Minibinder mutations against a NUMOD4 domain-containing protein

An arginine in a loop, just ahead of a short helical stretch, marks the binding site on this target, a NUMOD4 domain-containing protein from Actinomycetes. Its partner here is a 92-residue minibinder. Every structure below is computed, and every binding outcome is inferred from those models without any measurement.

Target sequence: MSSFDHVWDRIRRNAGQTFSTATGLPFTYRVPGDFLRIERDGREINRSLSRTNFEKAAVDMPADRPSDIKGRQGSAYTWAILMDKRIRQSGW

Starting binder sequence: QLLINLDVSNKKVADGFEDDFGDHDPKTLDEDTFQLLRDFLVQNLGVPKSVAKKLSKKDLRKIFIQIVKARYELDPNNPQYRKMYERILASQ

Modelled complex:
């Protein structure tokens, strides 16, 4: 089991919890299969982020800002999730 | 016609906009991005909720372009704003 498998398990286990972007905008998510779907204001938005997106972004963690994660989709949400204590724990 | 004055010289606003929108494609802004922009204007630019709610997709696209252009003119070497501005020019 890769070290990222443990990170992905934490992301999956925290589905439905409230997270906040760096600019203070709240969101939640669901994790159907190997992708993550963002929800805002009680509804799913058209933003699906693959497990691979998070795995590649994790190589750049810790990052000071979402914009420091180059070449990734949904950097505002990806950053907020990976930098959250429930997800990062002691790993970065 | 858009009547909202936006202080885009503020570094916190510029960084926040880059963080939330820097990986978005200005050529294909969708409804979820327009709603994110409304929320950003309220949270970070002091736009009243009632005003933001009334902004049309056309108004929001103009605001997006205004912010990107103003930031590029203030700091043309910022790679994220340069990239967004170049994509806007390609769509015209």
């Amino acid at each position: 089991m890769s070290s990222f498998d443990h990170v992905w398990d934490r992301i999956r286990r925290n589905a439905g919890q409230t997270f906040s972007t760096a600019t203070g905008l709240p969101f939640t998510y669901r994790v159907p299969g190997d992708f993550l779907r963002i929800e805002r204001d009680g509804r799913e938005i058209n933003r699906s982020l693959s497990r691979t997106n998070f795995e590649k972004a994790a190589v750049d963690m810790p990052a000071d800002r979402p914009s420091d994660i180059k070449g990734r989709q949904g950097s505002a949400y990806t950053w907020a999730i990976l930098m959250d204590k429930r997800i990062r724990q002691s790993g970065w | 016609q858009l009547l909202i004055n936006l202080d885009v010289s503020n570094k916190k606003v510029a960084d926040g906009f880059e963080d939330d929108f820097g990986d978005h494609d200005p050529k294909t802004l969708d409804e979820d991005t327009f709603q994110l922009l409304r929320d950003f204007l309220v949270q970070n630019l002091g736009v009243p909720k009632s005003v933001a709610k009334k902004l049309s997709k056309k108004d929001l696209r103009k605001i997006f372009i205004q912010i990107v252009k103003a930031r590029y003119e203030l700091d043309p070497n910022n790679p994220q704003y340069r990239k967004m501005y170049e994509r806007i020019l390609a769509s015209q």

That arginine is the target's Arg65. In the starting model, Asp15, Glu18 and Asp19 on the binder's first helix all form salt bridges with it, while neighbouring Asp20 hydrogen-bonds to target Thr23. In the binder loop that follows, Asp23 bonds to the backbone of target Gly74 and Ser75, and His24 to target Arg47. The binder's second helix pairs Asp32 with target Arg43 and Asp39 with target Arg40, and rests Leu36 and Gln43 against target Leu25. Each candidate is made from the current lead and compared with it, beginning with this starting design.

The first candidate carries D19E, and predicted binding deteriorates sharply versus the current lead. Besides its salt bridge, binder Asp19 lies against target Arg65 and Pro66 and hydrogen-bonds to both the backbone and side chain of Ser67. Glutamate keeps the charge, yet the model finds no reliable placement for the binder. One extra methylene probably pushes the carboxylate out of register with these partners. Asp19 stays.

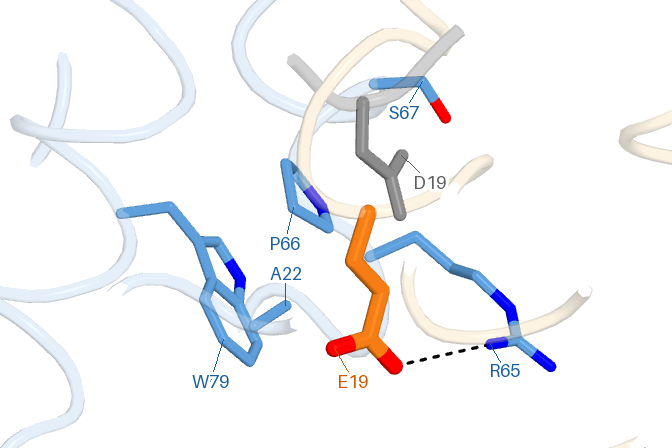
D19E beside target Arg65, Pro66 and Ser67, with the old side chain gray, the new one orange and target residues blue. These views use one predicted model apiece and draw its polar contacts as dashes; only those that persist from model to model count as bonds in the text.

The next candidate combines D23E and L36V, a probable improvement in modelled binding. In the binder loop, Glu23 keeps the aspartate's bonds to the backbone of target Gly74 and Ser75 and adds one to the Ser75 side chain, plausibly through its longer reach. On the second helix, Val36 sits against target Arg40, whereas leucine touched Leu25. Elsewhere, binder Asp39 picks up contact with target Leu25, and binder Asn44 bonds to the backbone of target Thr23. Neither mutation can be credited alone, and both pass into the current lead.

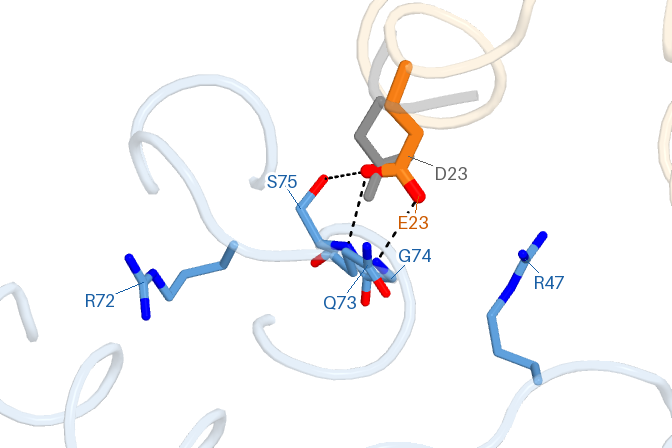
D23E beside target Arg47, Gly74 and Ser75.

Next to the current lead, the V36W candidate is predicted to bind far worse. Binder Val36 lies against target Arg40, and with tryptophan there the complex has no dependable arrangement. Since both leucine and valine are accommodated, the indole ring is probably too bulky for this space. Valine is kept.

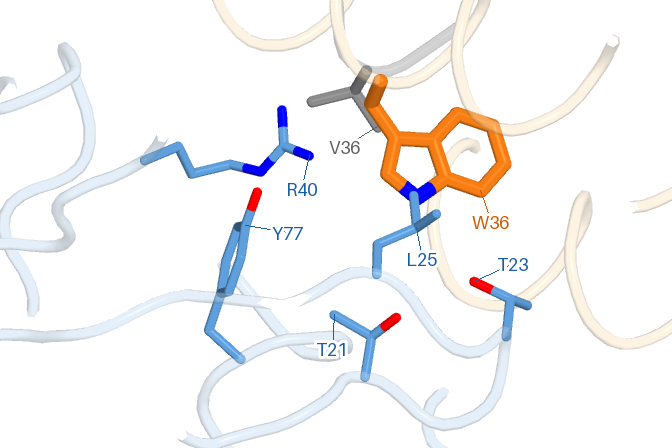
V36W overlaid on the earlier pose, near target Thr23, Leu25 and Arg40.

The D19V candidate is expected to bind much less tightly than the current lead. Valine can form neither the salt bridge to target Arg65 nor the side-chain hydrogen bonds that binder Asp19 makes with target Ser67, and no convincing complex emerges. A compact side chain without the polar group appears insufficient, and the mutation is dropped.

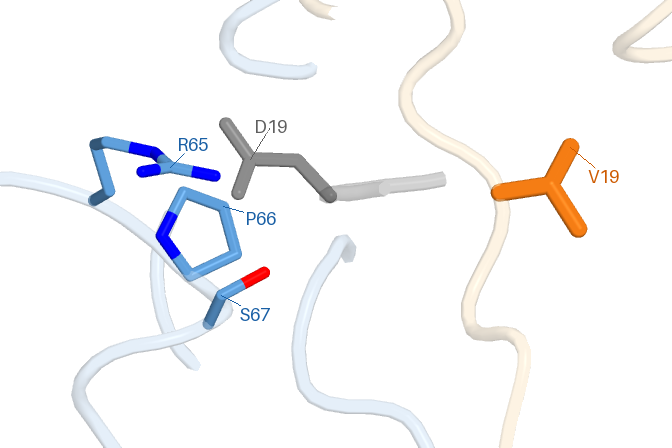
D19V overlaid on the earlier pose, near target Arg65, Pro66 and Ser67.

The sequence containing D20S binds far more loosely in the prediction. Asp20, on the binder's first helix, both touches and hydrogen-bonds to target Thr23. Serine can also hydrogen-bond, but it is shorter and uncharged, and the binder's position becomes uncertain. Lost reach, lost charge or both may be responsible. The current lead stands.

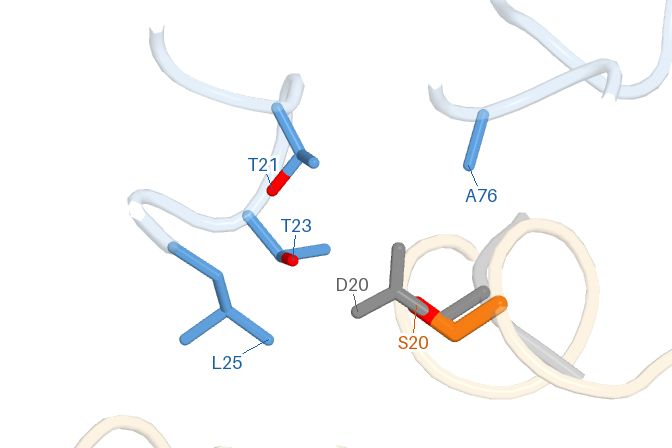
D20S overlaid on the earlier pose, near target Thr21, Thr23 and Leu25.

With E18H and Q43F together, computed binding falls steeply. In the current lead, binder Glu18 pairs with target Arg65 and touches Ser67, while binder Gln43 rests on target Leu25. Histidine gives up the negative charge, and phenylalanine puts a rigid ring in place of a flexible amide. The model cannot place this candidate reliably, so the two effects remain unresolved, and neither mutation is kept.

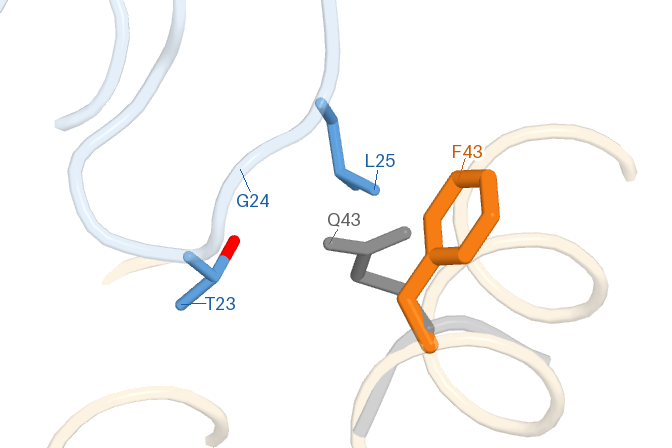
Q43F overlaid on the earlier pose, near target Thr23, Gly24 and Leu25.

D32L is a probable impairment of modelled binding, and a large one. From the binder's second helix, Asp32 forms a salt bridge with target Arg43, lies against Ile45 and hydrogen-bonds to the backbone of Asn46. Leucine might suit the isoleucine, but it cannot replace the polar interactions, which likely explains why no credible complex forms. Asp32 remains.

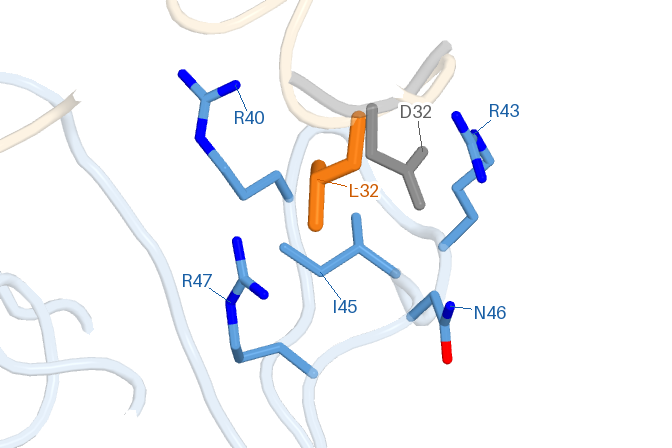
D32L overlaid on the earlier pose, near target Arg43, Ile45 and Asn46.

Compared with the current lead, the candidate with E18Y and D39S is predicted to bind much worse. It removes two binder carboxylates, one paired with target Arg65 and the other with target Arg40, and yields no trustworthy binding arrangement. Losing a salt bridge from each helix is a plausible cause, though either mutation could dominate. Both are discarded.

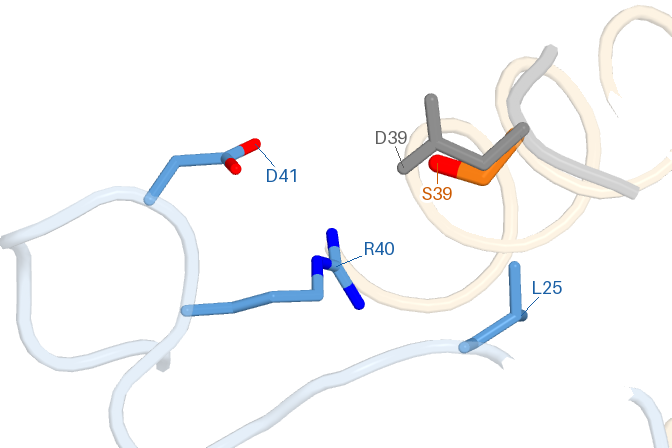
D39S beside target Leu25, Arg40 and Asp41.

The D19F version of the binder is expected to hold the target far less tightly than the current lead. Phenylalanine brings a large, nonpolar ring to the spot where aspartate engages target Arg65 and Ser67, and the model no longer settles on a complex. Crowding may compound the loss of polar bonds. The mutation is set aside.

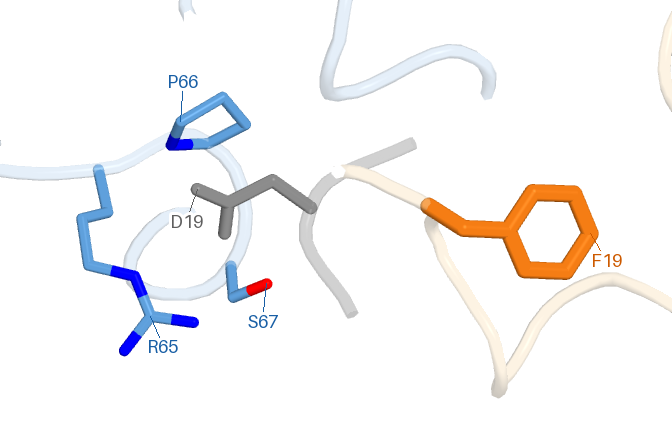
D19F overlaid on the earlier pose, near target Arg65, Pro66 and Ser67.

The sequence containing D15E and H24Y is modelled as binding much more loosely. Binder Asp15 holds target Arg65 through a salt bridge, a backbone hydrogen bond and close packing, whereas binder His24 only grazes target Arg47 in the current lead. Both replacements are larger, and the binder's placement becomes unreliable. Position 15 has more to lose, but the tyrosine could also be at fault. Neither goes forward.

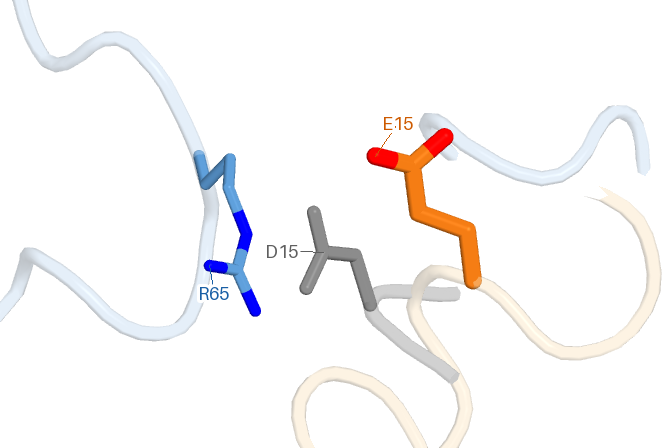
D15E overlaid on the earlier pose, near target Arg65.

When D15E is paired with D39N, predicted binding deteriorates greatly versus the current lead. Glutamate lengthens the acid facing target Arg65, asparagine neutralizes the one facing target Arg40, and no well-defined complex results. D15E is shared with the previous candidate, which makes it a suspect, but neither candidate isolates it. The current lead is unchanged.

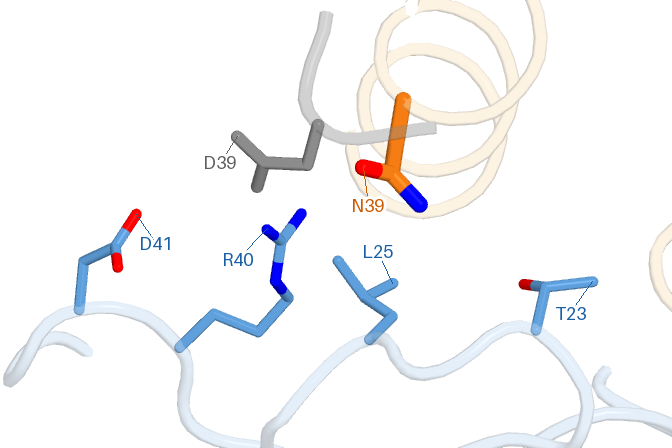
D39N beside target Leu25, Arg40 and Asp41.

D20E registers as a probable improvement in computed binding. Where binder Asp20 reaches only target Thr23, Glu20 hydrogen-bonds to both Thr21 and Thr23 and lies against both threonines and Leu25. The added methylene seems to carry the carboxylate to a second hydroxyl while offering more surface for packing. This reading also fits the poor showing of the shorter serine. D20E joins D23E and L36V in the current lead.

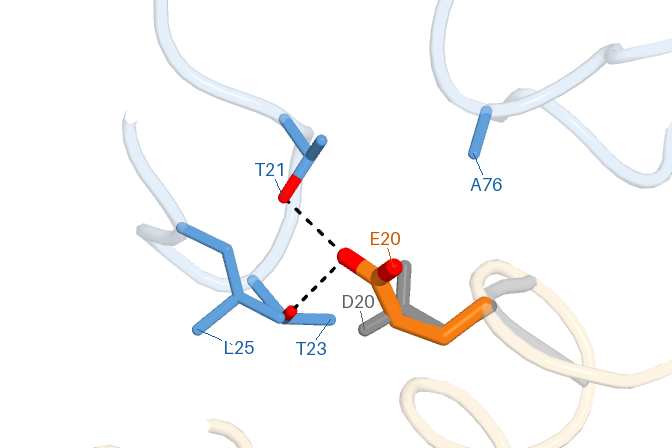
D20E beside target Thr21, Thr23 and Leu25.

Next to this lead, the candidate carrying G16L and D30Q is predicted to bind far worse. Gly16 on the binder's first helix only brushes target Thr23, and Asp30 in the binder loop has similarly faint contact with target Asn46. The model loses any dependable placement, which such slight contacts do not explain. Leucine may lack room where glycine fits, but that is untested alone. Both mutations are dropped.

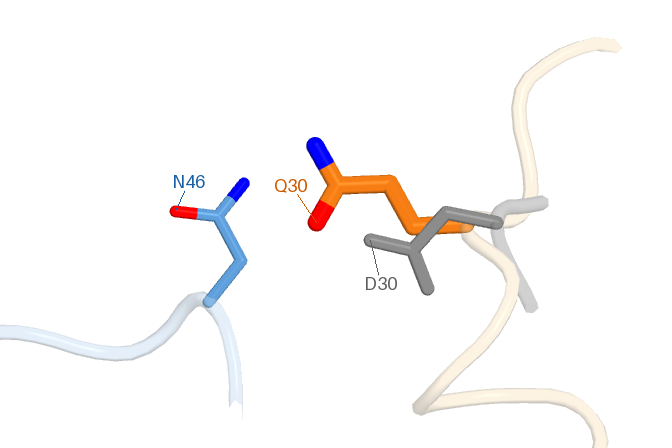
D30Q overlaid on the earlier pose, near target Asn46.

The D19Y candidate is expected to bind much less tightly than the current lead. Tyrosine has a hydroxyl, but at the far end of a ring it is unlikely to reproduce the aspartate's bonds to target Ser67, and it offers Arg65 no charge. No reliable complex is found, and binder Asp19 stays. Together with glutamate, valine and phenylalanine, this suggests that the position needs both a short side chain and a negative charge.

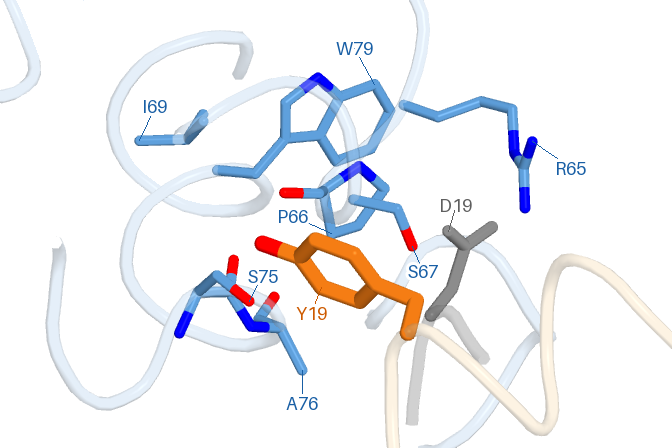
D19Y overlaid on the earlier pose, near target Arg65, Pro66, Ser67 and Trp79.

With D39R, modelled binding drops far below that of the current lead. Binder Asp39 forms a salt bridge with target Arg40, although it also sits near the like-charged Asp41. Arginine keeps the contact with target Leu25 but sets a positive charge beside Arg40. Packing is lost between binder Val36 and target Arg40, binder Phe40 and target Thr23, and binder Gln43 and target Gly24. In exchange, binder Glu18 gains a salt bridge with target Arg65 and contact with Ser67, and binder Thr33 bonds to target Arg47. Repulsion and lost packing apparently outweigh those gains, so Asp39 is retained.

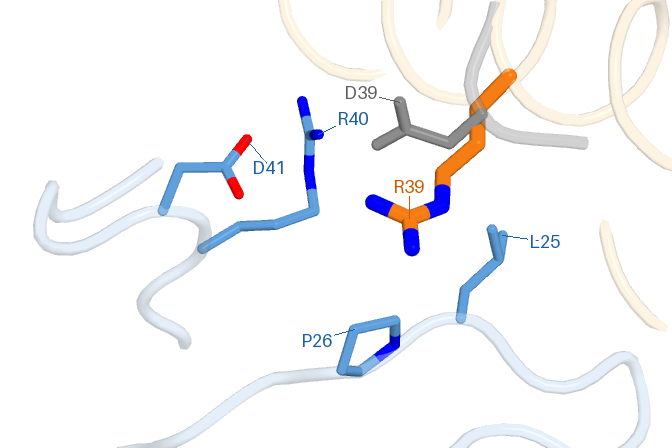
D39R beside target Leu25, Arg40 and Asp41.

The sequence containing D19V and D32L binds far more loosely in the model. It strips out the binder carboxylates that engage target Arg65 and Ser67 in one patch and Arg43 and Asn46 in another, leaving no credible docking. Each mutation is also strongly disfavoured alone, and combining them brings no rescue. Neither is adopted.

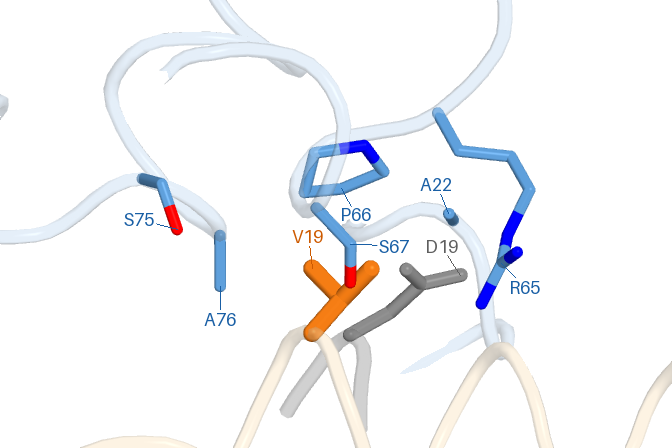
D19V overlaid on the earlier pose, near target Arg65, Pro66 and Ser67.

The best design overall carries D20E, D23E and L36V. It is predicted to bind far better than the starting design, and its interface is modelled with confidence.

Final binder sequence: QLLINLDVSNKKVADGFEDEFGEHDPKTLDEDTFQVLRDFLVQNLGVPKSVAKKLSKKDLRKIFIQIVKARYELDPNNPQYRKMYERILASQ

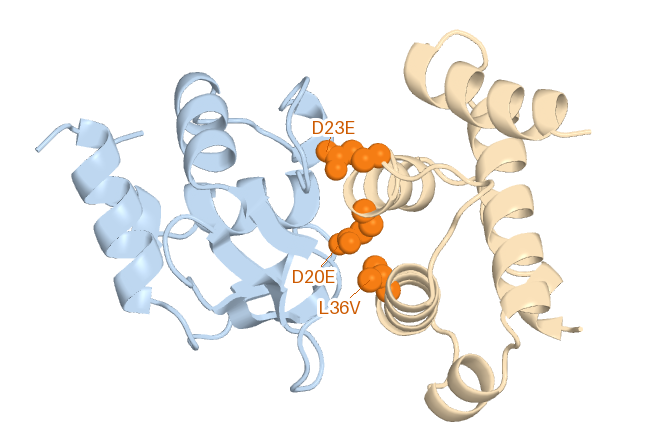
The whole final complex, with the target pale blue, the binder pale orange and side chains that differ from the start as orange spheres.

The predictions favour an acidic binder face with each side chain's length matched to its place. They favour the short aspartate at binder position 19, against target Arg65 and Ser67, and the longer glutamate at position 20, spanning target Thr21 and Thr23. On the binder's second helix, Asp32 and Asp39 supply the charges that meet target Arg43 and Arg40. Binder Asp15 at target Arg65, and binder Glu23 at target Gly74 and Ser75, also belong to the favoured set, though their support comes only from paired mutations.

Around these acids, the models favour a modest aliphatic residue at binder position 36, with binder Phe40, Gln43 and Asn44 lining the target stretch from Thr23 to Leu25. They disfavour every replacement tried for binder Asp19, including glutamate, as well as serine at 20, leucine at 32, a bulky ring at 36 and a positive charge at 39.